Researcher: The target is a DUF6876 domain-containing protein from Aetokthonos hydrillicola, possibly just one domain of it. The site spans strands, helices and loops, and the binder is a 69-residue minibinder.

Target: MSGAQEKKLKGMKMKLSDKASNLLLELRNFTGSETLFYIPPFKTFNYTEGVRYLAQEAGAYWLIQLIAGFQKDKRLKAKWEILLDFQLWKLTVNEDKTAVLCCEDGNYNVILSHKIEYTNFPLSEIELFCENQVLLLPTEH

Starting binder: ERRVQYDKEDFLAFLFFLYFFLRFFSGGVNEEEIDEPARAAPGVSFKTLLKFVLYVFLYDFFDFIRERR

Co-folded model of the target and the binder:
């Protein structure tokens, strides 16, 4: 392994670590939201300024859209009285770039678990709350 | 504070997902492009996104039409 190849590999690791660390720091600044966002296909599903920032910086509008779609899933509808009030969404990204998106209620019960074959999402994990059809960061709660 | 605002960037990303879907069915996308992150790629495997976008689009499309005005 040449020194140039080793240096390039180290540079790549540092860049990814800095991006993830900076994103995590910036997310802490979102403690509330005056504006909620939507798109026409999911008009009754909103997200906060902090969730929008996450989607912009992580290239993860697909995550918002996927969660919005899951609001119509039969597994969520089966416990809708509880889940309309509160849902915990967890995305966990493995080293091989596979991931799992999981929805739990507030009592640690798994409502659904969806395998993602590939994502370049930059964080190893992220948690989001969904309350009354509003997706938000835990720090915005 | 209860402003609800249309997110143009998010909707453009949604439309790009539909565009990749249409390319896939038109035969303009080979199997290697299925996993490749294009400039407008969603950052997640195309098969996964396509499955849920289609499912959700069908349900929300009917609601979207009814609530258009």
């Amino acid at each position: 392994m040449s020194g140039a190849q080793e240096k390039k590999l180290k540079g790549m690791k540092m860049k990814l670590s800095d991006k993830a660390s900076n994103l995590l720091l910036e997310l802490r600044n979102f403690t509330g939201s005056e504006t909620l966002f939507y798109i026409p296909p999911f008009k009754t599903f909103n997200y906060t300024e902090g969730v929008r920032y996450l989607a912009q910086e992580a290239g993860a509008y697909w995550l918002i859209q996927l969660i919005a779609g899951f609001q119509k899933d039969k597994r969520l509808k089966a416990k809708w009285e509880i889940l309309l009030d509160f849902q915990l969404w967890k995305l966990t990204v493995n080293e091989d770039k596979t991931a799992v998106l999981c929805c739990e209620d507030g009592n640690y019960n798994v409502i659904l678990s969806h395998k993602i074959e590939y994502t370049n999402f930059p964080l190893s994990e992220i948690e989001l709350f969904c309350e009354n059809q509003v997706l938000l960061l835990p720090t915005e709660h | 504070e209860r402003r609800v605002q249309y997110d143009k960037e998010d909707f453009l990303a949604f439309l790009f997902f539909l565009y990749f879907f249409l390319r896939f069915f038109s035969g303009g996308v080979n199997e290697e492009e299925i996993d490749e992150p294009a400039r407008a790629a969603p950052g997640v495997s195309f098969k996964t996104l396509l499955k849920f976008v289609l499912y959700v689009f069908l349900y929300d499309f009917f609601d979207f039409i009814r609530e258009r005005r």

Modeller: Every structure and binding change here is computed, not measured. The binder's strand pairs with the target's Leu36 and Tyr38, its first helix lies against the target's Ile39, Tyr61 and Gln65, and a loop meets the target's Tyr118.

Researcher: How does S45P/D60E fare?

Modeller: It comes out behind in the prediction, with no reliable placement on the target. The binder's Ser45 has a backbone hydrogen bond with the target's Tyr118, which proline, lacking an amide hydrogen, may disrupt. The binder's Asp60 only grazes the target's Pro41.

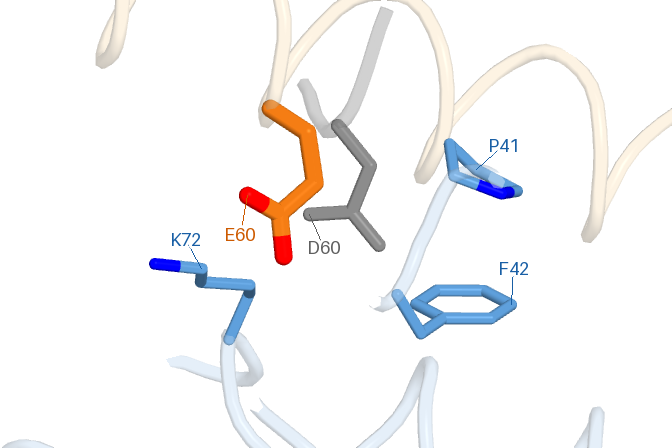
D60E beside the target's Pro41, Phe42 and Lys72, with the old side chain gray, the new orange and target residues blue. Each close-up shows one of several predicted models, with close polar atoms joined by dashes; the text counts only contacts that most of the models share.

Researcher: What about D10E/F17L/Y55F?

Modeller: This mutant comes out far behind in the prediction, its position uncertain. The binder's Asp10 hydrogen-bonds to the target's Tyr47 and Gln65, and a longer glutamate might overshoot. Leucine could also lose Phe17's fit against the target's Trp62. The binder's Tyr55 merely brushes the target.

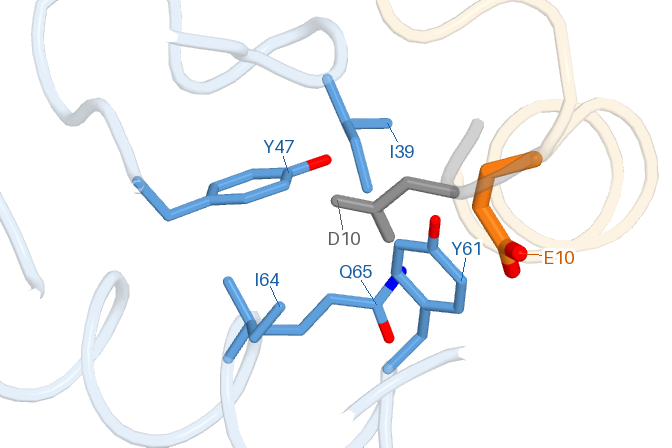
D10E among the target's Ile39, Tyr47, Tyr61 and Gln65.

Researcher: And F14N/F17Y/F64I?

Modeller: The prediction puts it far behind, without a trustworthy complex. The binder's Phe14 covers the target's Ile39 and Pro41, nonpolar surfaces that asparagine probably suits poorly. Tyrosine adds a hydroxyl where Phe17 meets the target's Trp62, while the binder's Phe64 has no lasting contact.

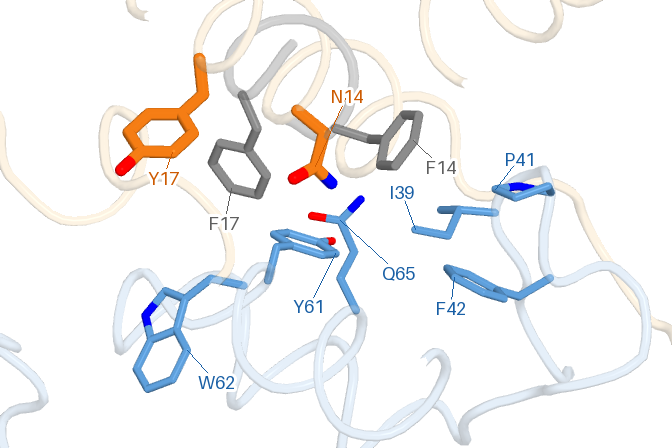
F14N and F17Y near the target's Ile39, Pro41, Trp62 and Gln65.

Researcher: What happens with E1K/D7T/S45Y?

Modeller: It comes out far behind in the prediction and finds no dependable position. The binder's Asp7 forms a salt bridge with the target's Arg52, which neutral threonine cannot do. Tyrosine may crowd the binder's loop at 45, whereas its Glu1 hardly reaches the target.

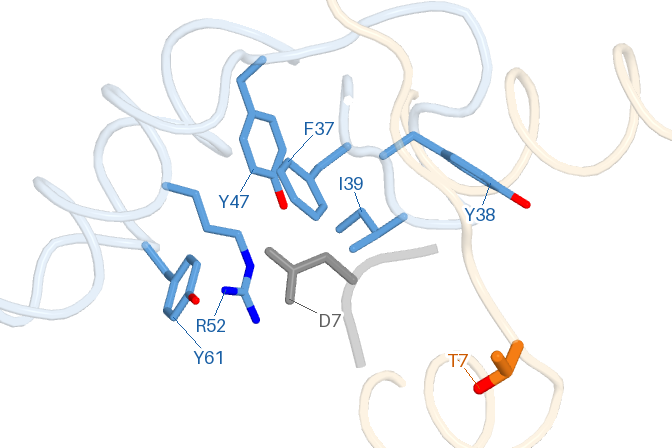
D7T, laid onto the earlier pose, near the target's Phe37, Tyr47 and Arg52.

Researcher: How about Q5N/L49I?

Modeller: Far behind in the prediction, with the docking unresolved. The binder's Gln5 rests on the target's Thr35 and Phe37 within the paired strand. Asparagine is shorter and less suited to strands, which may matter. The binder's Leu49 has no consistent target contact.

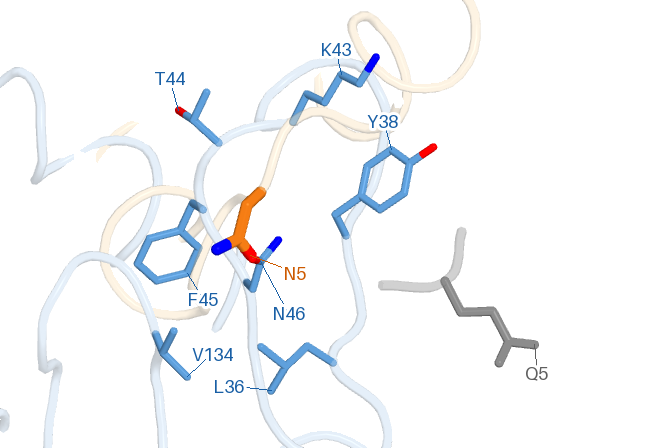
Q5N, laid onto the earlier pose, with the target's Leu36, Tyr38 and Asn46.

Researcher: Where does P42D/T48F/D63E land?

Modeller: It comes out far behind in the prediction, with no credible arrangement. The binder's Pro42 hydrogen-bonds through its backbone to the target's Trp62, and a charge may be unwelcome beside that ring. Phenylalanine could be too bulky where Thr48 skims the target's His114. The binder's Asp63 makes no steady contact.

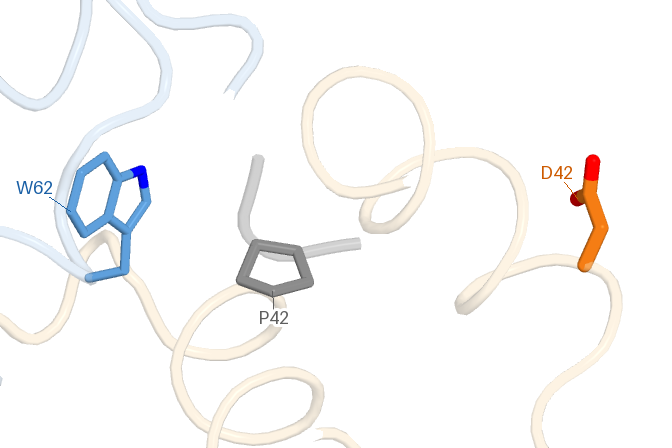
P42D, laid onto the earlier pose, beside the target's Trp62.

Researcher: And L49D/D60L/E67D?

Modeller: In the prediction it comes out far behind and cannot be placed reliably. These binder positions touch the target lightly at most, so contacts don't explain it. A charge replacing Leu49 might unsettle the binder's fold.

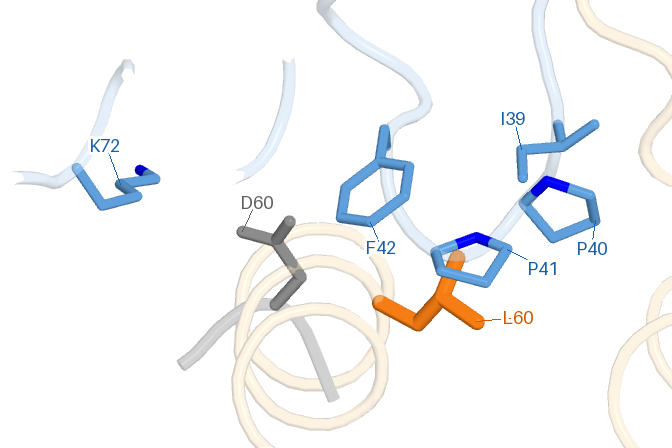
D60L, laid onto the earlier pose, near the target's Pro41, Phe42 and Lys72.

Researcher: What does Q5K/Y6F/F52L do?

Modeller: It comes out far ahead in the prediction and becomes the running best. The binder's Lys5 keeps the strand pairing and, like glutamine, is long enough to lie across the target's Thr35 and Phe37. Phe6 still meets the target's Tyr38 and Pro40, and Leu52 adds the target's Gln65 to its Leu66 contact. Elsewhere, the binder's Ser45 and Thr48 gain hydrogen bonds to the target's Glu117 and His114, respectively. No single swap can take the credit.

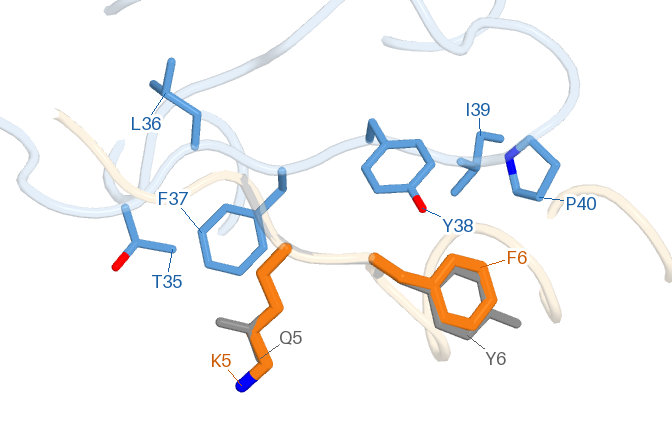
Q5K and Y6F along the target's Thr35, Phe37, Tyr38 and Pro40.

Researcher: From there, what about E9Q/A13D/F14I?

Modeller: That comes out far behind in the prediction, lacking a dependable pose. Glutamine cannot keep Glu9's salt bridge to the target's Arg52. Aspartate puts a charge where Ala13 meets the target's Tyr61, and isoleucine removes Phe14's ring from the target's Pro41. Any of these could hurt.

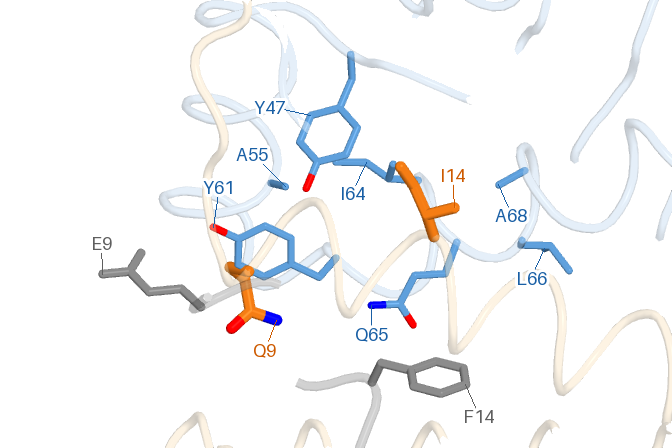
F14I and E9Q, laid onto the earlier pose, near the target's Tyr47, Tyr61 and Gln65.

Researcher: How does P42V/T48S compare?

Modeller: It comes out far ahead in the prediction, and both swaps join the running best. Valine settles against the target's Trp62, which proline by now only brushes, plausibly a better nonpolar fit. The smaller Ser48 leaves the target's Leu66, still bonds with His114, and reaches Ile116 and Glu117. The binder's Leu49 gains contact with the target's Trp62 and Leu66, though its Phe17 loses contacts.

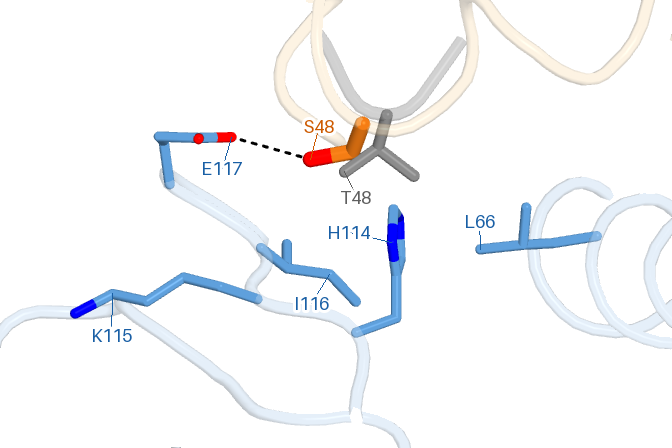
T48S among the target's Leu66, His114, Ile116 and Glu117.

Researcher: And F6E/A13S?

Modeller: The mutant comes out far behind in the prediction. Glu6 still touches the target's Tyr38 and Pro40, but a charge probably suits those rings less than an aromatic does. Ser13 trades contact with the target's Tyr61 for a hydrogen bond to its Gln65. The binder's Glu9 and Asp10 lose hydrogen bonds to the target's Tyr61 and Tyr47, respectively.

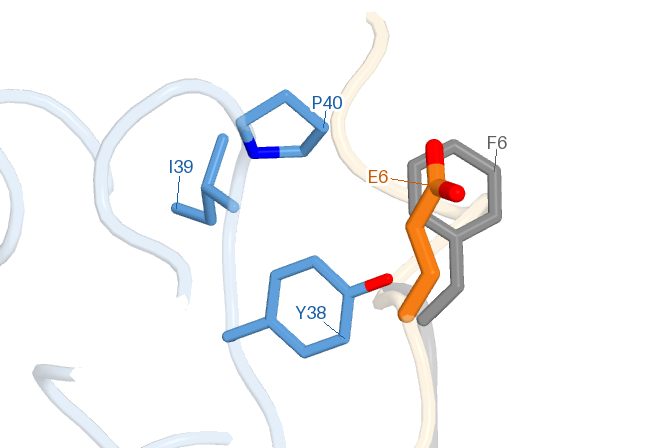
F6E against the target's Tyr38, Ile39 and Pro40.

Researcher: What about E1Q/K51T/D60E?

Modeller: It comes out ahead in the prediction and takes over as the running best. The binder's Lys51 sits near the target's Arg75, a like charge, whereas threonine nestles against the target's Leu66, Phe70 and His114. That may explain the gain, since binder positions 1 and 60 have no steady contact before or after, but the swap isn't isolated. The binder's Phe17 also regains its contacts.

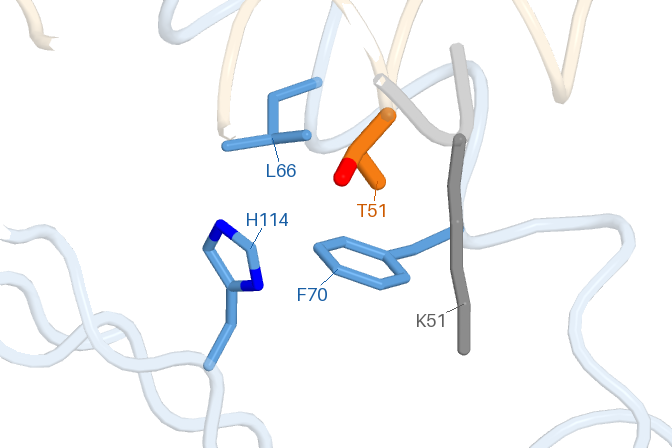
K51T beside the target's Leu66, Phe70 and His114.

Researcher: How does D10N/A13S/D63E do?

Modeller: It comes out behind in the prediction. Asn10 keeps the hydrogen bonds to the target's Tyr47 and Gln65, though perhaps more weakly without a charge. Ser13 still meets the target's Tyr61, but the binder's Asp7 and Phe17 lose that ring. Glu63 gives up only a faint touch on the target's Lys43.

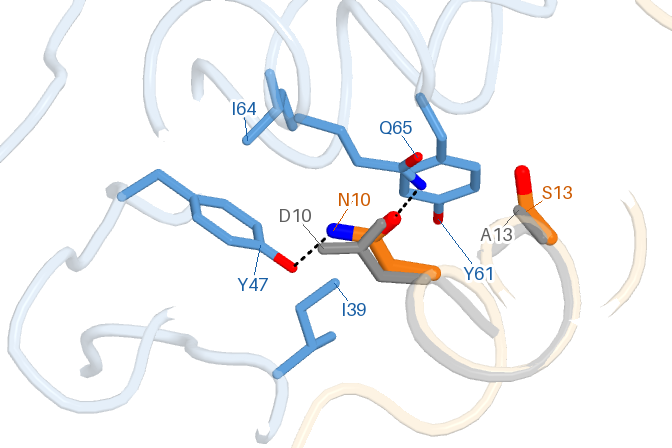
D10N and A13S near the target's Tyr47, Tyr61 and Gln65.

Researcher: And F17I/V42D?

Modeller: The prediction has it coming out far behind. The binder's Phe17 spans the target's Tyr61, Trp62 and Gln65, while isoleucine scarcely reaches Gln65. Asp42 only skims the target's Trp62, where valine sits snugly. Both swaps uncover aromatic surface, a likely cost.

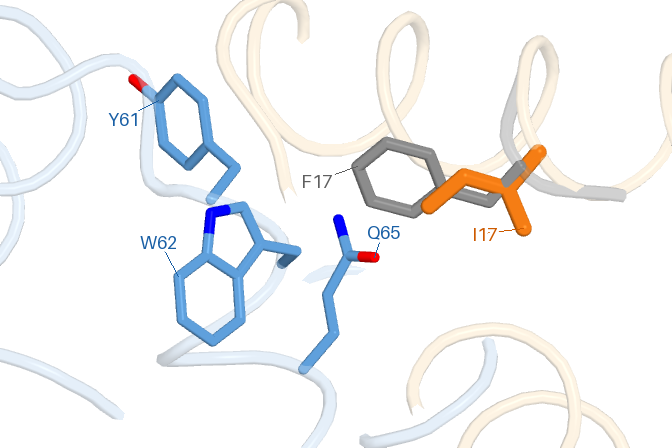
F17I near the target's Tyr61, Trp62 and Gln65.

Researcher: What does L54S/D63E/R68V give?

Modeller: It comes out about level in the prediction, so the running best stays. None of the new side chains holds a target contact, and only Asp63's brush with the target's Lys43 goes. This suggests D63E matters little in the earlier mutants carrying it.

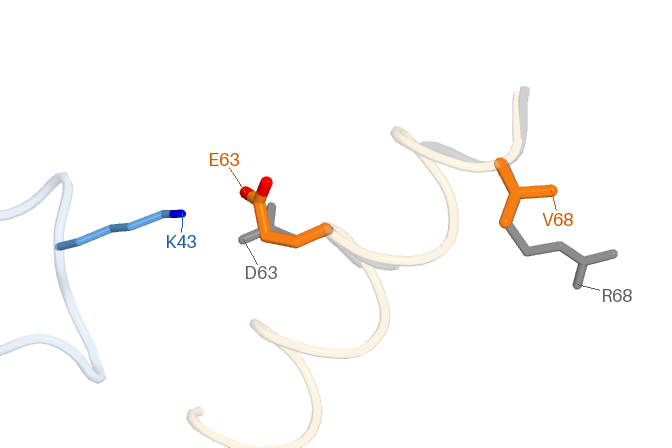
D63E and R68V, with the target's Lys43.

Researcher: How about K5F/F14Q/S45H?

Modeller: It comes out far behind in the prediction, with no reliable complex. Phe5 replaces a flexible chain on the target's Phe37, and Gln14 removes the ring against its Pro41. Histidine lacks the hydroxyl of the binder's Ser45, which hydrogen-bonds to the target's backbone around Glu117. Their shares cannot be separated.

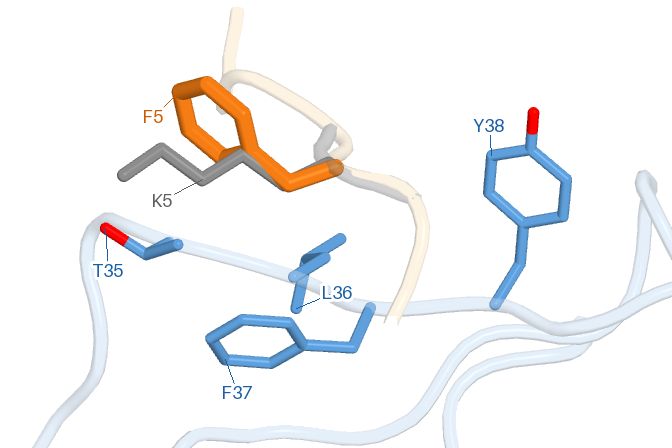
K5F beside the target's Thr35, Leu36, Phe37 and Tyr38.

Researcher: Which design is best overall?

Modeller: The one combining Q5K/Y6F/F52L, P42V/T48S and E1Q/K51T/D60E. It comes out far ahead of the start in the prediction, with a confidently modelled interface.

Final binder: QRRVKFDKEDFLAFLFFLYFFLRFFSGGVNEEEIDEPARAAVGVSFKSLLTLVLYVFLYEFFDFIRERR

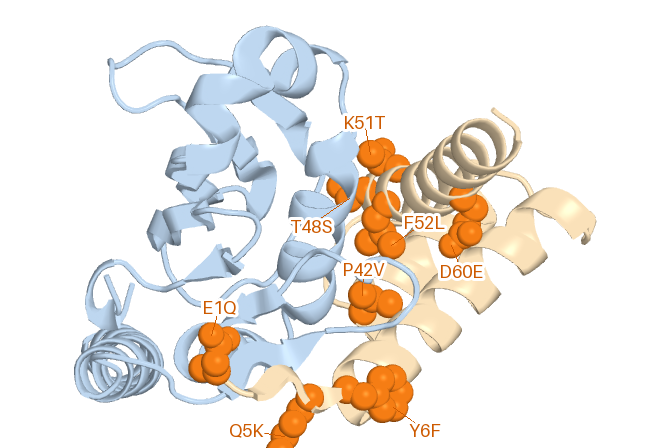
The final complex, with the target pale blue, the binder pale orange and side chains differing from the start as orange spheres.

Researcher: So what does this target want from a binder?

Modeller: The swaps come in groups, so these are inferences. The predictions favor a strand paired with the target's Leu36 and Tyr38, carrying a long, flexible side chain at binder position 5 and an aromatic at 6. They favor keeping the binder's Asp7 and Glu9 beside the target's Arg52, Asp10 for its Tyr47 and Gln65, and Ala13 against its Tyr61. Phenylalanines at binder positions 11, 14 and 17 cover the target's Pro41, Tyr61 and Trp62 region.

Further along the binder, they favor nonpolar Val42 and Leu52 against the target's Trp62, small serines at 45 and 48 near its Glu117 and His114, and neutral Thr51 by its Phe70. They disfavor acids at binder positions 6 and 42, bulk at 45 and 48, and replacing Phe14 or Phe17.